The surface this binder covers is a stretch of β-sheet and the helix beside it, bordered by short loops and the first few residues of the target chain. Hydrophobic side chains lie in the middle, with polar and charged ones around the rim. The target is a GNAT family acetyltransferase from Acaryochloris marina, and the binder is a helical miniprotein of 87 residues.

Target sequence: MRPAVGGDVEALFSIHRSAMHEYVDRIWGWDDDWQQNQFFKDFNLLNHCLAICKVDEPVGFVCFQSGPDAILIRTIELAKDYQGRGIANALFEQLIDVSEDSGKSIQLQVFKINDRARCLYERLGFVVIGQTEYHYQMEFRA

Starting binder: SKELKILENFLNNVIYMIKKLPDDFEIVKDFLRFLYSEAKKILKKHPEMADEYAEILTSEAKKYVKDDKLQKKYIDLFKKVFEKVKK

Predicted complex (target, then binder):
Amino acid sequence: MRPAVGGDVEALFSIHRSAMHEYVDRIWGWDDDWQQNQFFKDFNLLNHCLAICKVDEPVGFVCFQSGPDAILIRTIELAKDYQGRGIANALFEQLIDVSEDSGKSIQLQVFKINDRARCLYERLGFVVIGQTEYHYQMEFRA
Amino acid sequence: SKELKILENFLNNVIYMIKKLPDDFEIVKDFLRFLYSEAKKILKKHPEMADEYAEILTSEAKKYVKDDKLQKKYIDLFKKVFEKVKK
């Protein structure tokens, strides 16, 4: 894991497309040009992302916002070919460690239609704390 | 060795964050905790490197962090994090 840099943005969008296309397409319809433009805009504005790499190639990423009592995971995505390989479990063990060391909770959102991810988060100790039209809001507190 | 490369990458990545966002202590602190999770197992095996890394990061904070209160927060953070490794 390393800080994401400007040179990563195209690789991270490819991961985003791979991970989210199914869910975004089912809810709103996927518009590749619109999605790419929004992703590049958000990446440049947020600039608080970690790249998850195999060797030196990004295979996932995490973007977060720091709060006084919580770390909000704005994005946590793995390339589709790397989903279901135990990488997610190792990543969540790392999030648990960060929560313990910081004394902050970890918060995230998951698409309501993404049952696999929600079930995984629940097994890892996240609990649903709210919802929006399309997402459950979930929290882990060490 | 692989472990030395992991530690060197950790150190360089933390230095990068201090240079990039010197005034954003809470953000850099959270980046440190994400980056540290892998390195801490190796540093526990090599407590002499933990002292060296604390000194290096303290020096970088003094160089790039202009506000005295924030600089002290960084220095205290590095002492705290790397003292835990020795336990």
């Amino acid at each position: 894991m390393r800080p994401a840099v400007g040179g990563d943005v195209e690789a991270l969008f490819s991961i985003h497309r791979s991970a989210m296309h199914e869910y975004v397409d089912r809810i709103w319809g996927w518009d590749d040009d619109w999605q790419q433009n929004q992703f590049f805009k958000d990446f440049n504005l947020l600039n608080h992302c970690l790249a998850i790499c195999k060797v030196d190639e990004p295979v996932g990423f995490v973007c977060f916002q720091s709060g006084p009592d919580a770390i909000l995971i704005r994005t946590i995505e793995l390339a589709k070919d790397y989903q279901g390989r135990g990488i997610a479990n190792a990543l969540f063990e790392q999030l648990i460690d960060v929560s313990e060391d910081s004394g902050k909770s970890i918060q995230l959102q998951v698409f309501k239609i993404n049952d696999r991810a929600r079930c995984l988060y629940e097994r890892l100790g996240f609990v649903v704390i709210g919802q929006t039209e399309y997402h459950y809001q979930m929290e882990f507190r060490a | 060795s692989k472990e030395l490369k992991i530690l060197e990458n950790f150190l360089n990545n933390v230095i990068y964050m201090i240079k990039k966002l010197p005034d954003d202590f809470e953000i850099v602190k959270d980046f440190l905790r994400f980056l540290y999770s892998e390195a801490k197992k190796i540093l526990k095996k090599h407590p002499e490197m933990a002292d060296e890394y604390a000194e290096i990061l303290t020096s970088e904070a003094k160089k790039y962090v202009k506000d005295d209160k924030l600089q002290k927060k960084y220095i205290d953070l590095f002492k705290k994090v790397f003292e835990k490794v020795k336990k």

The binder's second helix lies across the site, while its first helix meets the target's R2 and P3. Each round makes one or more substitutions in the working design, meaning the best binder so far, and is judged against it. Every structure and every change in binding described here comes from computation, and none has been checked by measurement.

The first round makes N13Y and I27V, and the predicted consequence is stronger binding. Y13, on the first helix, touches the target's R2 and P3 as the asparagine did, and V27, on the second, keeps isoleucine's contact with target H48. A tyrosine ring may cover the arginine and proline more fully, but the partners are unchanged and neither substitution is tested alone. Both enter the working design.

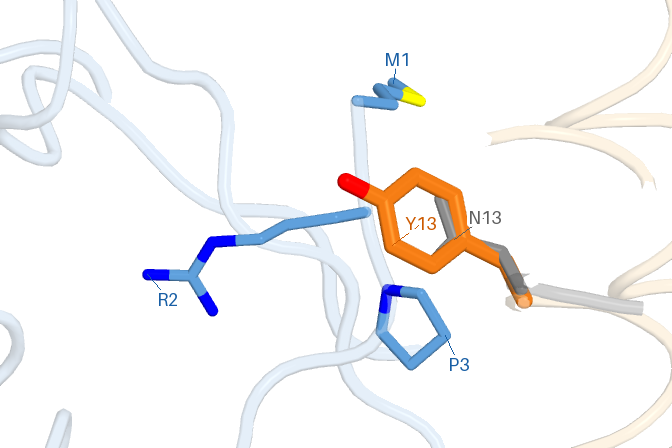
N13Y beside target M1, R2 and P3, with the old side chain in gray, the new one in orange and target residues in blue. In every panel, a dashed line is a polar contact in that particular model; the text follows the consensus of the predictions, so the two can differ.

F31M with L35A is likely a major setback. The binder's F31 had rested against target H48, C49, L50 and F64 on the sheet, and its L35 against target R2, P3 and L50. The variant cannot be placed reliably on the target, plausibly because losing a ring and shortening a leucine hollows out the hydrophobic center. The pair is dropped.

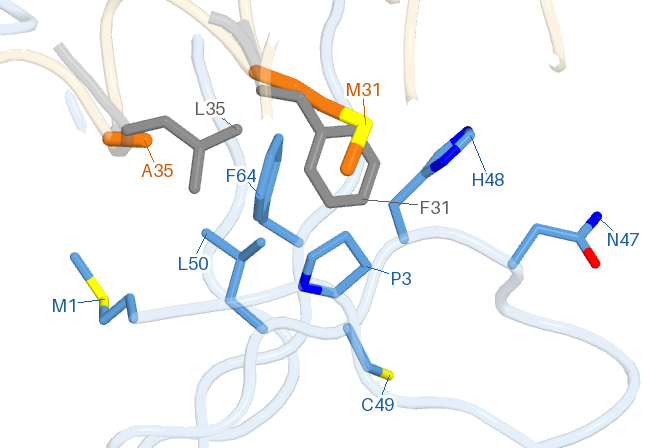
F31M and L35A with target P3, H48, C49, L50 and F64.

F31V on its own sends predicted binding sharply down, again leaving the binder's position uncertain. Valine is hydrophobic too, but it is short and branched, and probably cannot span the patch from target H48 to F64. Greasiness alone seems insufficient here, and F31 stays.

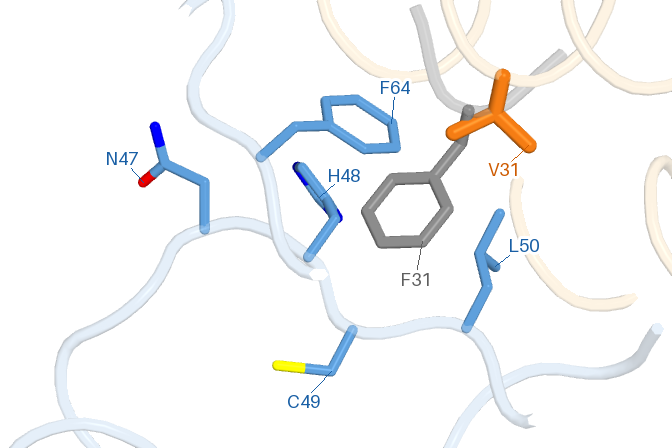
F31V with target H48, C49, L50 and F64.

Carrying V27N and F34K, the binder is probably far weaker than the working design. Its F34 had nestled among target M1, L50, F64, L95 and V98, between sheet and helix. Lysine would bring a charge into that oily pocket, while asparagine makes the contact with target H48 polar. Either could explain why no dependable binding mode emerges, and neither is kept.

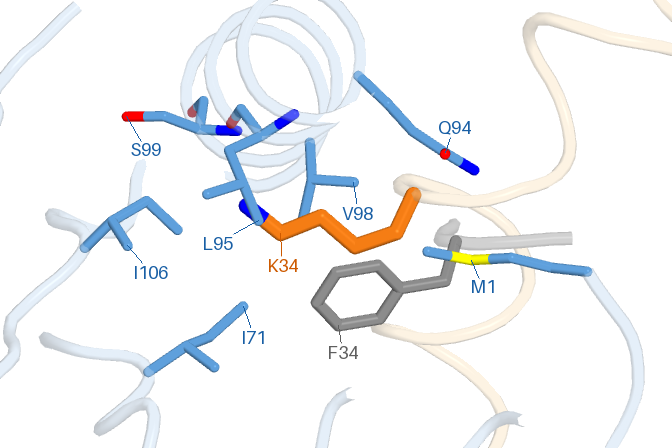
F34K overlaid on the earlier design's pose, near target M1, Q94, L95 and V98.

With F34L and L35F, the predicted consequence is much weaker binding. These neighbors on the second helix, both in contact with target L50, simply trade side chains, yet the complex is no longer well defined. This suggests that where the bulk sits matters: leucine may underfill the pocket, or phenylalanine may crowd the target's N-terminus. The swap is discarded.

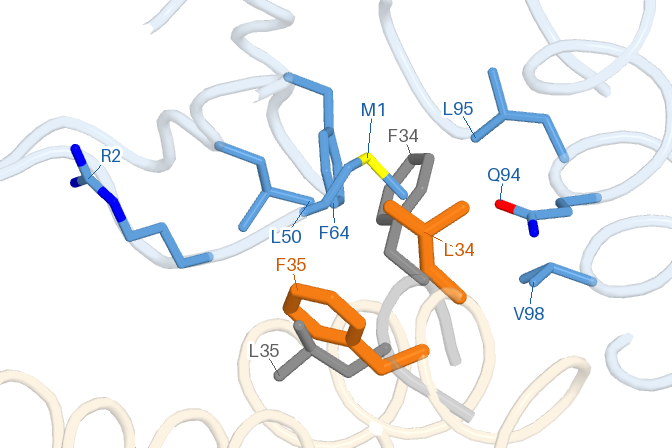
F34L and L35F with target M1, R2, L50, F64, L95 and V98.

V27K is likely a setback. The lysine keeps valine's contact with target H48, reaches target F64 and hydrogen bonds to its backbone. Elsewhere, binder R33 gains target S102, but binder F34 loses target M1. Holding a charged group against the sheet may cost more in lost hydration than the new bond repays. A longer list of contacts need not mean a better design, and V27 remains.

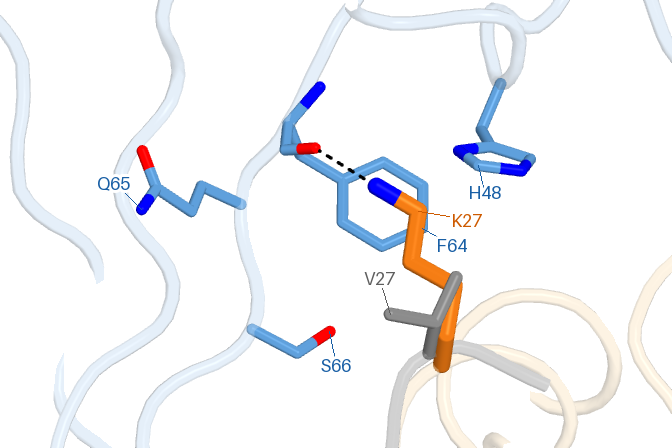
V27K with target H48, F64, Q65 and S66.

D30P, F34W and K40G together pull predicted binding far down, with no settled placement on the target. The binder's D30 had hydrogen bonded to target S66 and formed a salt bridge with target K104, and its K40 had paired with target D101. Those side chains go, the pocket residue grows, and proline and glycine both tend to destabilize a helix. The blame cannot be divided, and all three are left behind.

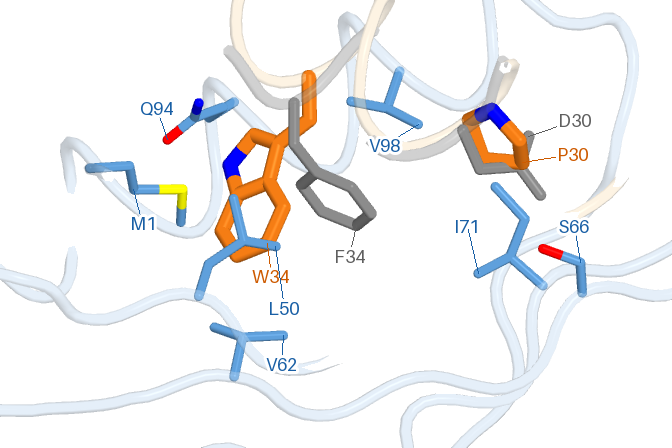
F34W and D30P overlaid on the earlier design's pose, near target M1, L50, S66, I71 and V98.

With D30W alone, the binder is probably much weaker, and its position is again unresolved. Aspartate lies against target F64 and I71 while offering its carboxylate to target S66 and K104. Tryptophan might seem to suit the hydrophobic pair, but it cannot make the salt bridge and may be too large for the space. D30 is retained.

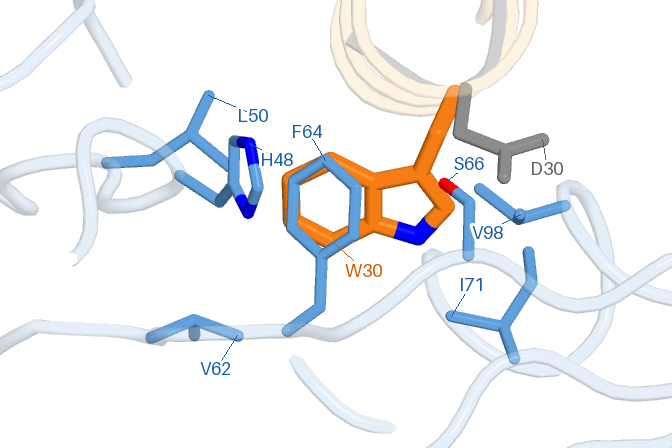
D30W overlaid on the earlier design's pose, near target F64, S66, I71 and V98.

For Y13F, L21F and E26I, the predicted consequence is a large loss of binding. Y13 loses its hydroxyl beside target R2 and P3, the loop residue L21 grows where it only grazed target N47 and H48, and E26 gives up its salt bridge with target K104. All three changes add hydrophobic character at the rim, but the model yields no trustworthy complex to show which matters. None is adopted.

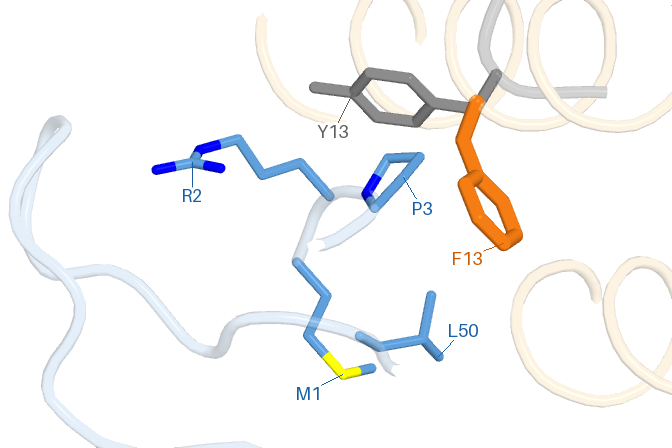
Y13F with target M1, R2, P3 and L50.

K29R is likely a severe setback. The binder's K29, on the second helix, sits near the like charge of target K104, and arginine preserves that charge. The contacts do not explain why so conservative a change leaves the binder without a reliable position. The working design keeps its lysine.

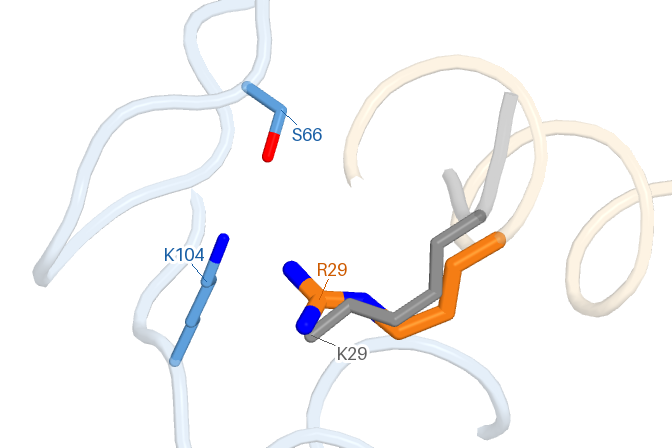
K29R with target S66 and K104.

R33Y sends predicted binding sharply up. The arginine had touched V98 and D101 on the target helix and hydrogen bonded to the D101 backbone, whereas the tyrosine lies against target D101 and S102. Around it, binder F34 reaches target V62, Y36 meets target D101, and K40 gains a salt bridge with target D97. Binder K20 loses target N47, and L35 loses target R2 and P3. A flat ring at the end of the target helix may let the binder settle more snugly on that side. Y33 joins the working design.

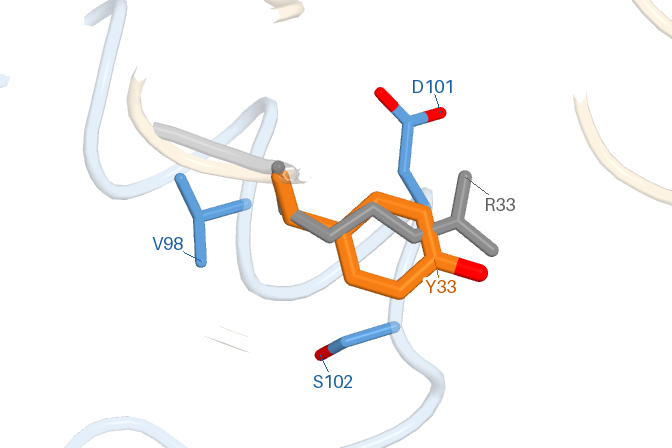
R33Y with target V98, D101 and S102.

Carrying F31Y, P47K and A54Q, the binder is probably stronger than the working design. Y31 keeps the ring against target P3, H48, L50 and F64 and adds a hydrogen bond to the backbone of target C49, presumably through its hydroxyl. Binder Y33 and E38 also gain hydrogen bonds to the target backbone, at D101 and M1, while E26 loses one with target S66. Positions 47 and 54, on the binder's third helix, make no consistent target contact. F31Y offers the most direct explanation, though the others could act through the fold, and all three are carried forward.

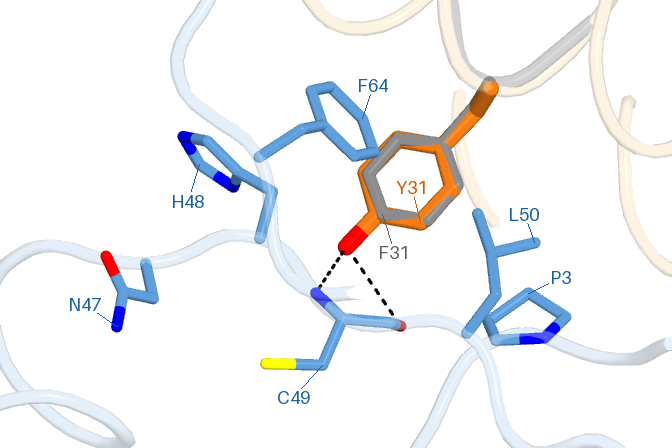
F31Y with target P3, H48, C49, L50 and F64.

E26L, Y31E and K40Q have the predicted consequence of greatly weakened binding, with no clear placement. Glutamate puts a charge where the ring covered target L50 and F64. The other substitutions remove salt bridges, from position 26 to target K104 and from position 40 to target D97 and D101. Losing the ring fits the F31V result, but it is not isolated here. The set is rejected.

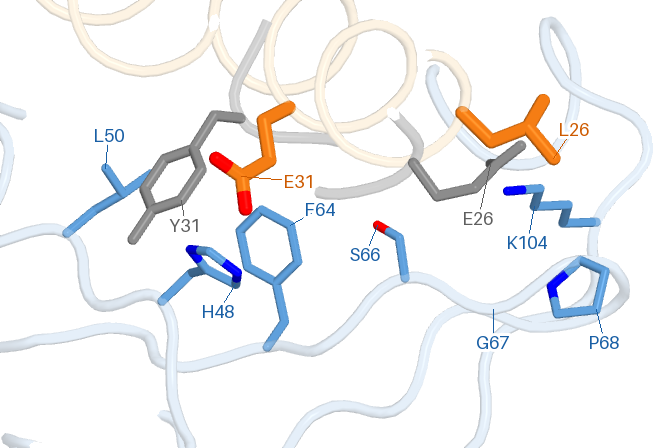
Y31E and E26L with target H48, L50, F64, S66 and K104.

E26R is likely a wash. Reversing the charge removes the salt bridge with target K104, and the arginine lies along target S66, G67 and P68 instead. Further along the binder helix, Y33, F34 and S37 lose hydrogen bonds, while S37 finds a new one with target Q94 and F34 touches target I71. The salt bridge thus looks replaceable, at least by a side chain that finds other contacts. With no gain, E26 stays.

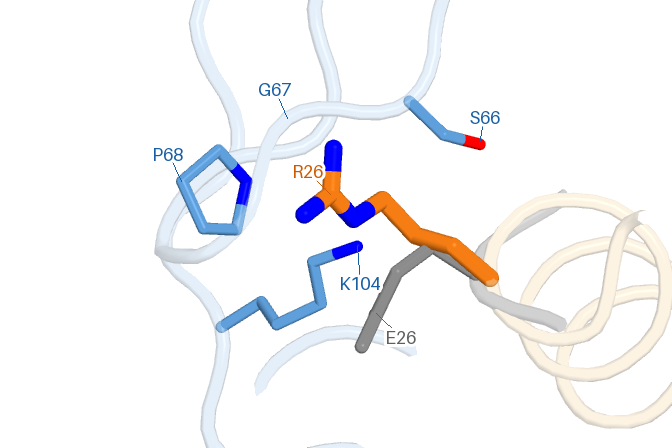
E26R with target S66, G67, P68 and K104.

K80R leaves predicted binding about level. The lysine, on the binder's fourth helix, only brushes target D101, and the arginine has no lasting target contact. Binder E38 loses its hold on target M1 at little apparent cost. Position 80 seems too peripheral for this swap to matter, and the working design is unchanged.

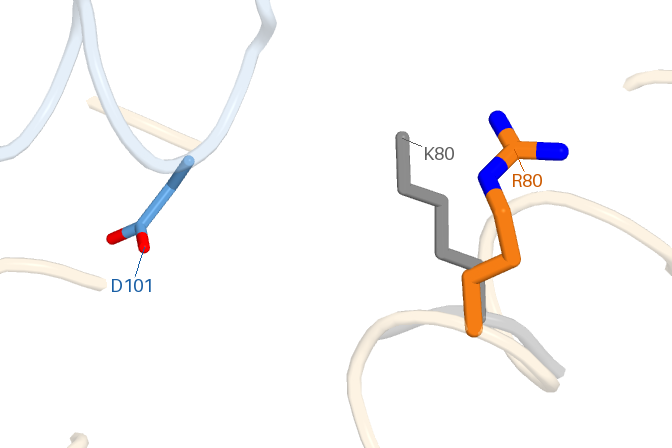
K80R with target D101.

With D30L, Y31M and Y33N, the binder is probably far weaker. Leucine cannot reproduce aspartate's polar links to target S66 and K104, methionine takes the ring off the sheet, and asparagine offers less surface to target D101 and S102. No convincing complex forms in the model. Earlier single substitutions show that each position is sensitive, so any could contribute, and none is kept.

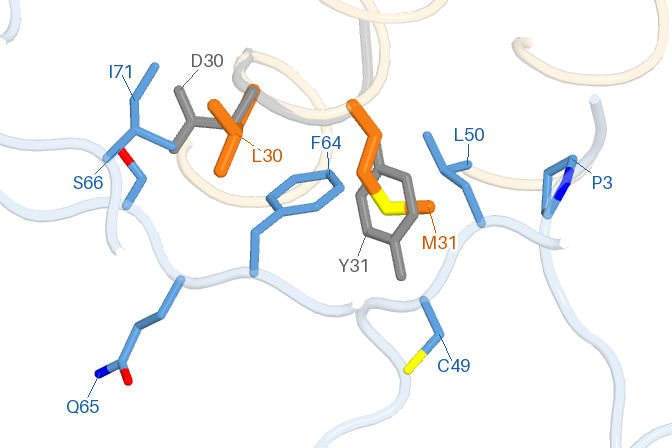
D30L and Y31M with target C49, L50, F64, S66 and I71.

For K29L with F34L, the predicted consequence is much weaker binding. L29 skims target S102 and K104 just as the lysine did. L34 still touches target L50, F64 and V98, but no longer reaches M1, V62 or L95, and binder S37 loses its hydrogen bond to target D97. Scattered new contacts elsewhere do not compensate. An underfilled pocket is a reasonable inference, although K29R warns against assuming position 29 is harmless. Both substitutions are set aside.

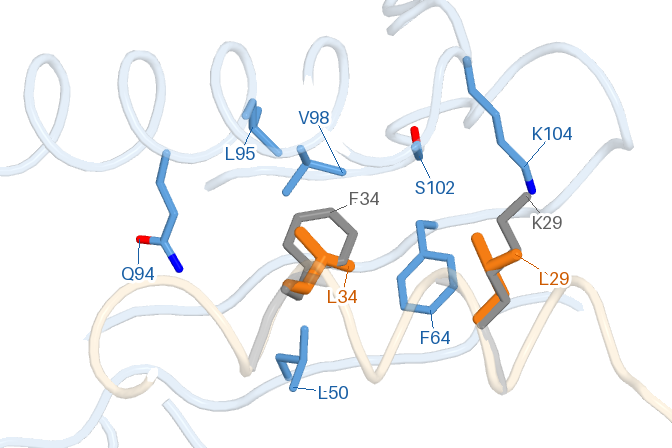
F34L and K29L with target L50, F64, L95, V98, S102 and K104.

K29Y, F34M and E38I together are likely a setback. Y29 gains contact with target S102 and K104, including a hydrogen bond to the S102 backbone. M34 picks up target I71 but loses M1, V62, L95 and the backbone hydrogen bond to Q94. I38 still touches target M1 but no longer hydrogen bonds to it. The gain at the rim seems not to cover these losses, and the working design stands.

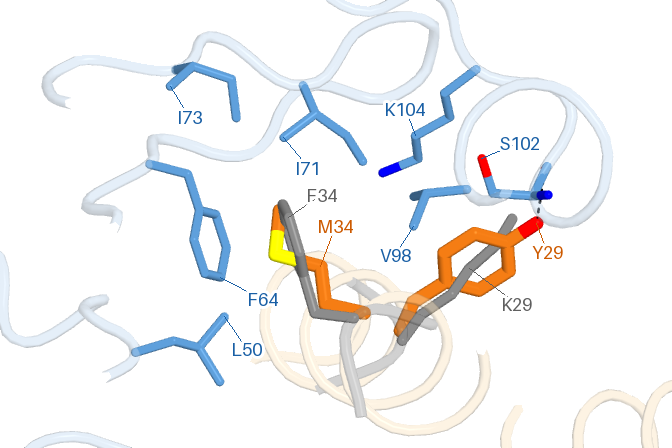
F34M and K29Y with target L50, F64, I71, V98, S102 and K104.

The best design overall carries N13Y, I27V, F31Y, R33Y, P47K and A54Q. It is predicted to bind far better than the starting design, and its interface is modelled with confidence.

Final binder: SKELKILENFLNYVIYMIKKLPDDFEVVKDYLYFLYSEAKKILKKHKEMADEYQEILTSEAKKYVKDDKLQKKYIDLFKKVFEKVKK

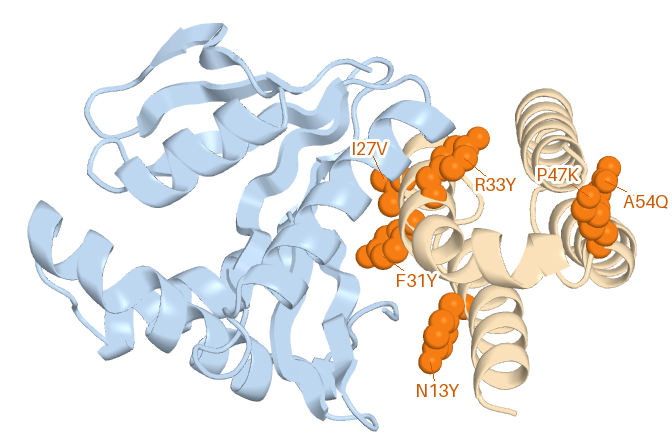
The whole final complex, with the target in pale blue, the binder in pale orange and the side chains that differ from the start as orange spheres.

On this target, the predictions favor a helix that presents aromatic rings at binder positions 31, 33 and 34. Position 31 wants a ring over target H48, L50 and F64, and tyrosine can also bond to the C49 backbone. Position 33 favors tyrosine against target D101 and S102, the clearest gain from a single substitution. Position 34 does best with phenylalanine in the pocket lined by target L50, V62, F64, L95 and V98, though every alternative was tried alongside other changes.

Around those rings, the predictions favor aspartate at binder position 30, facing target S66 and K104, and a compact hydrophobic residue at 27, against target H48. The best design also keeps Y13 by the target's N-terminus, L35 on target L50 and K40 beside target D97 and D101, none of them tested separately. Positions 26 and 80 each tolerate arginine. The things to avoid are smaller or charged replacements for the central rings, bulky or hydrophobic replacements for D30, lysine at 27, arginine at 29 and, probably, helix breakers along the binding helix.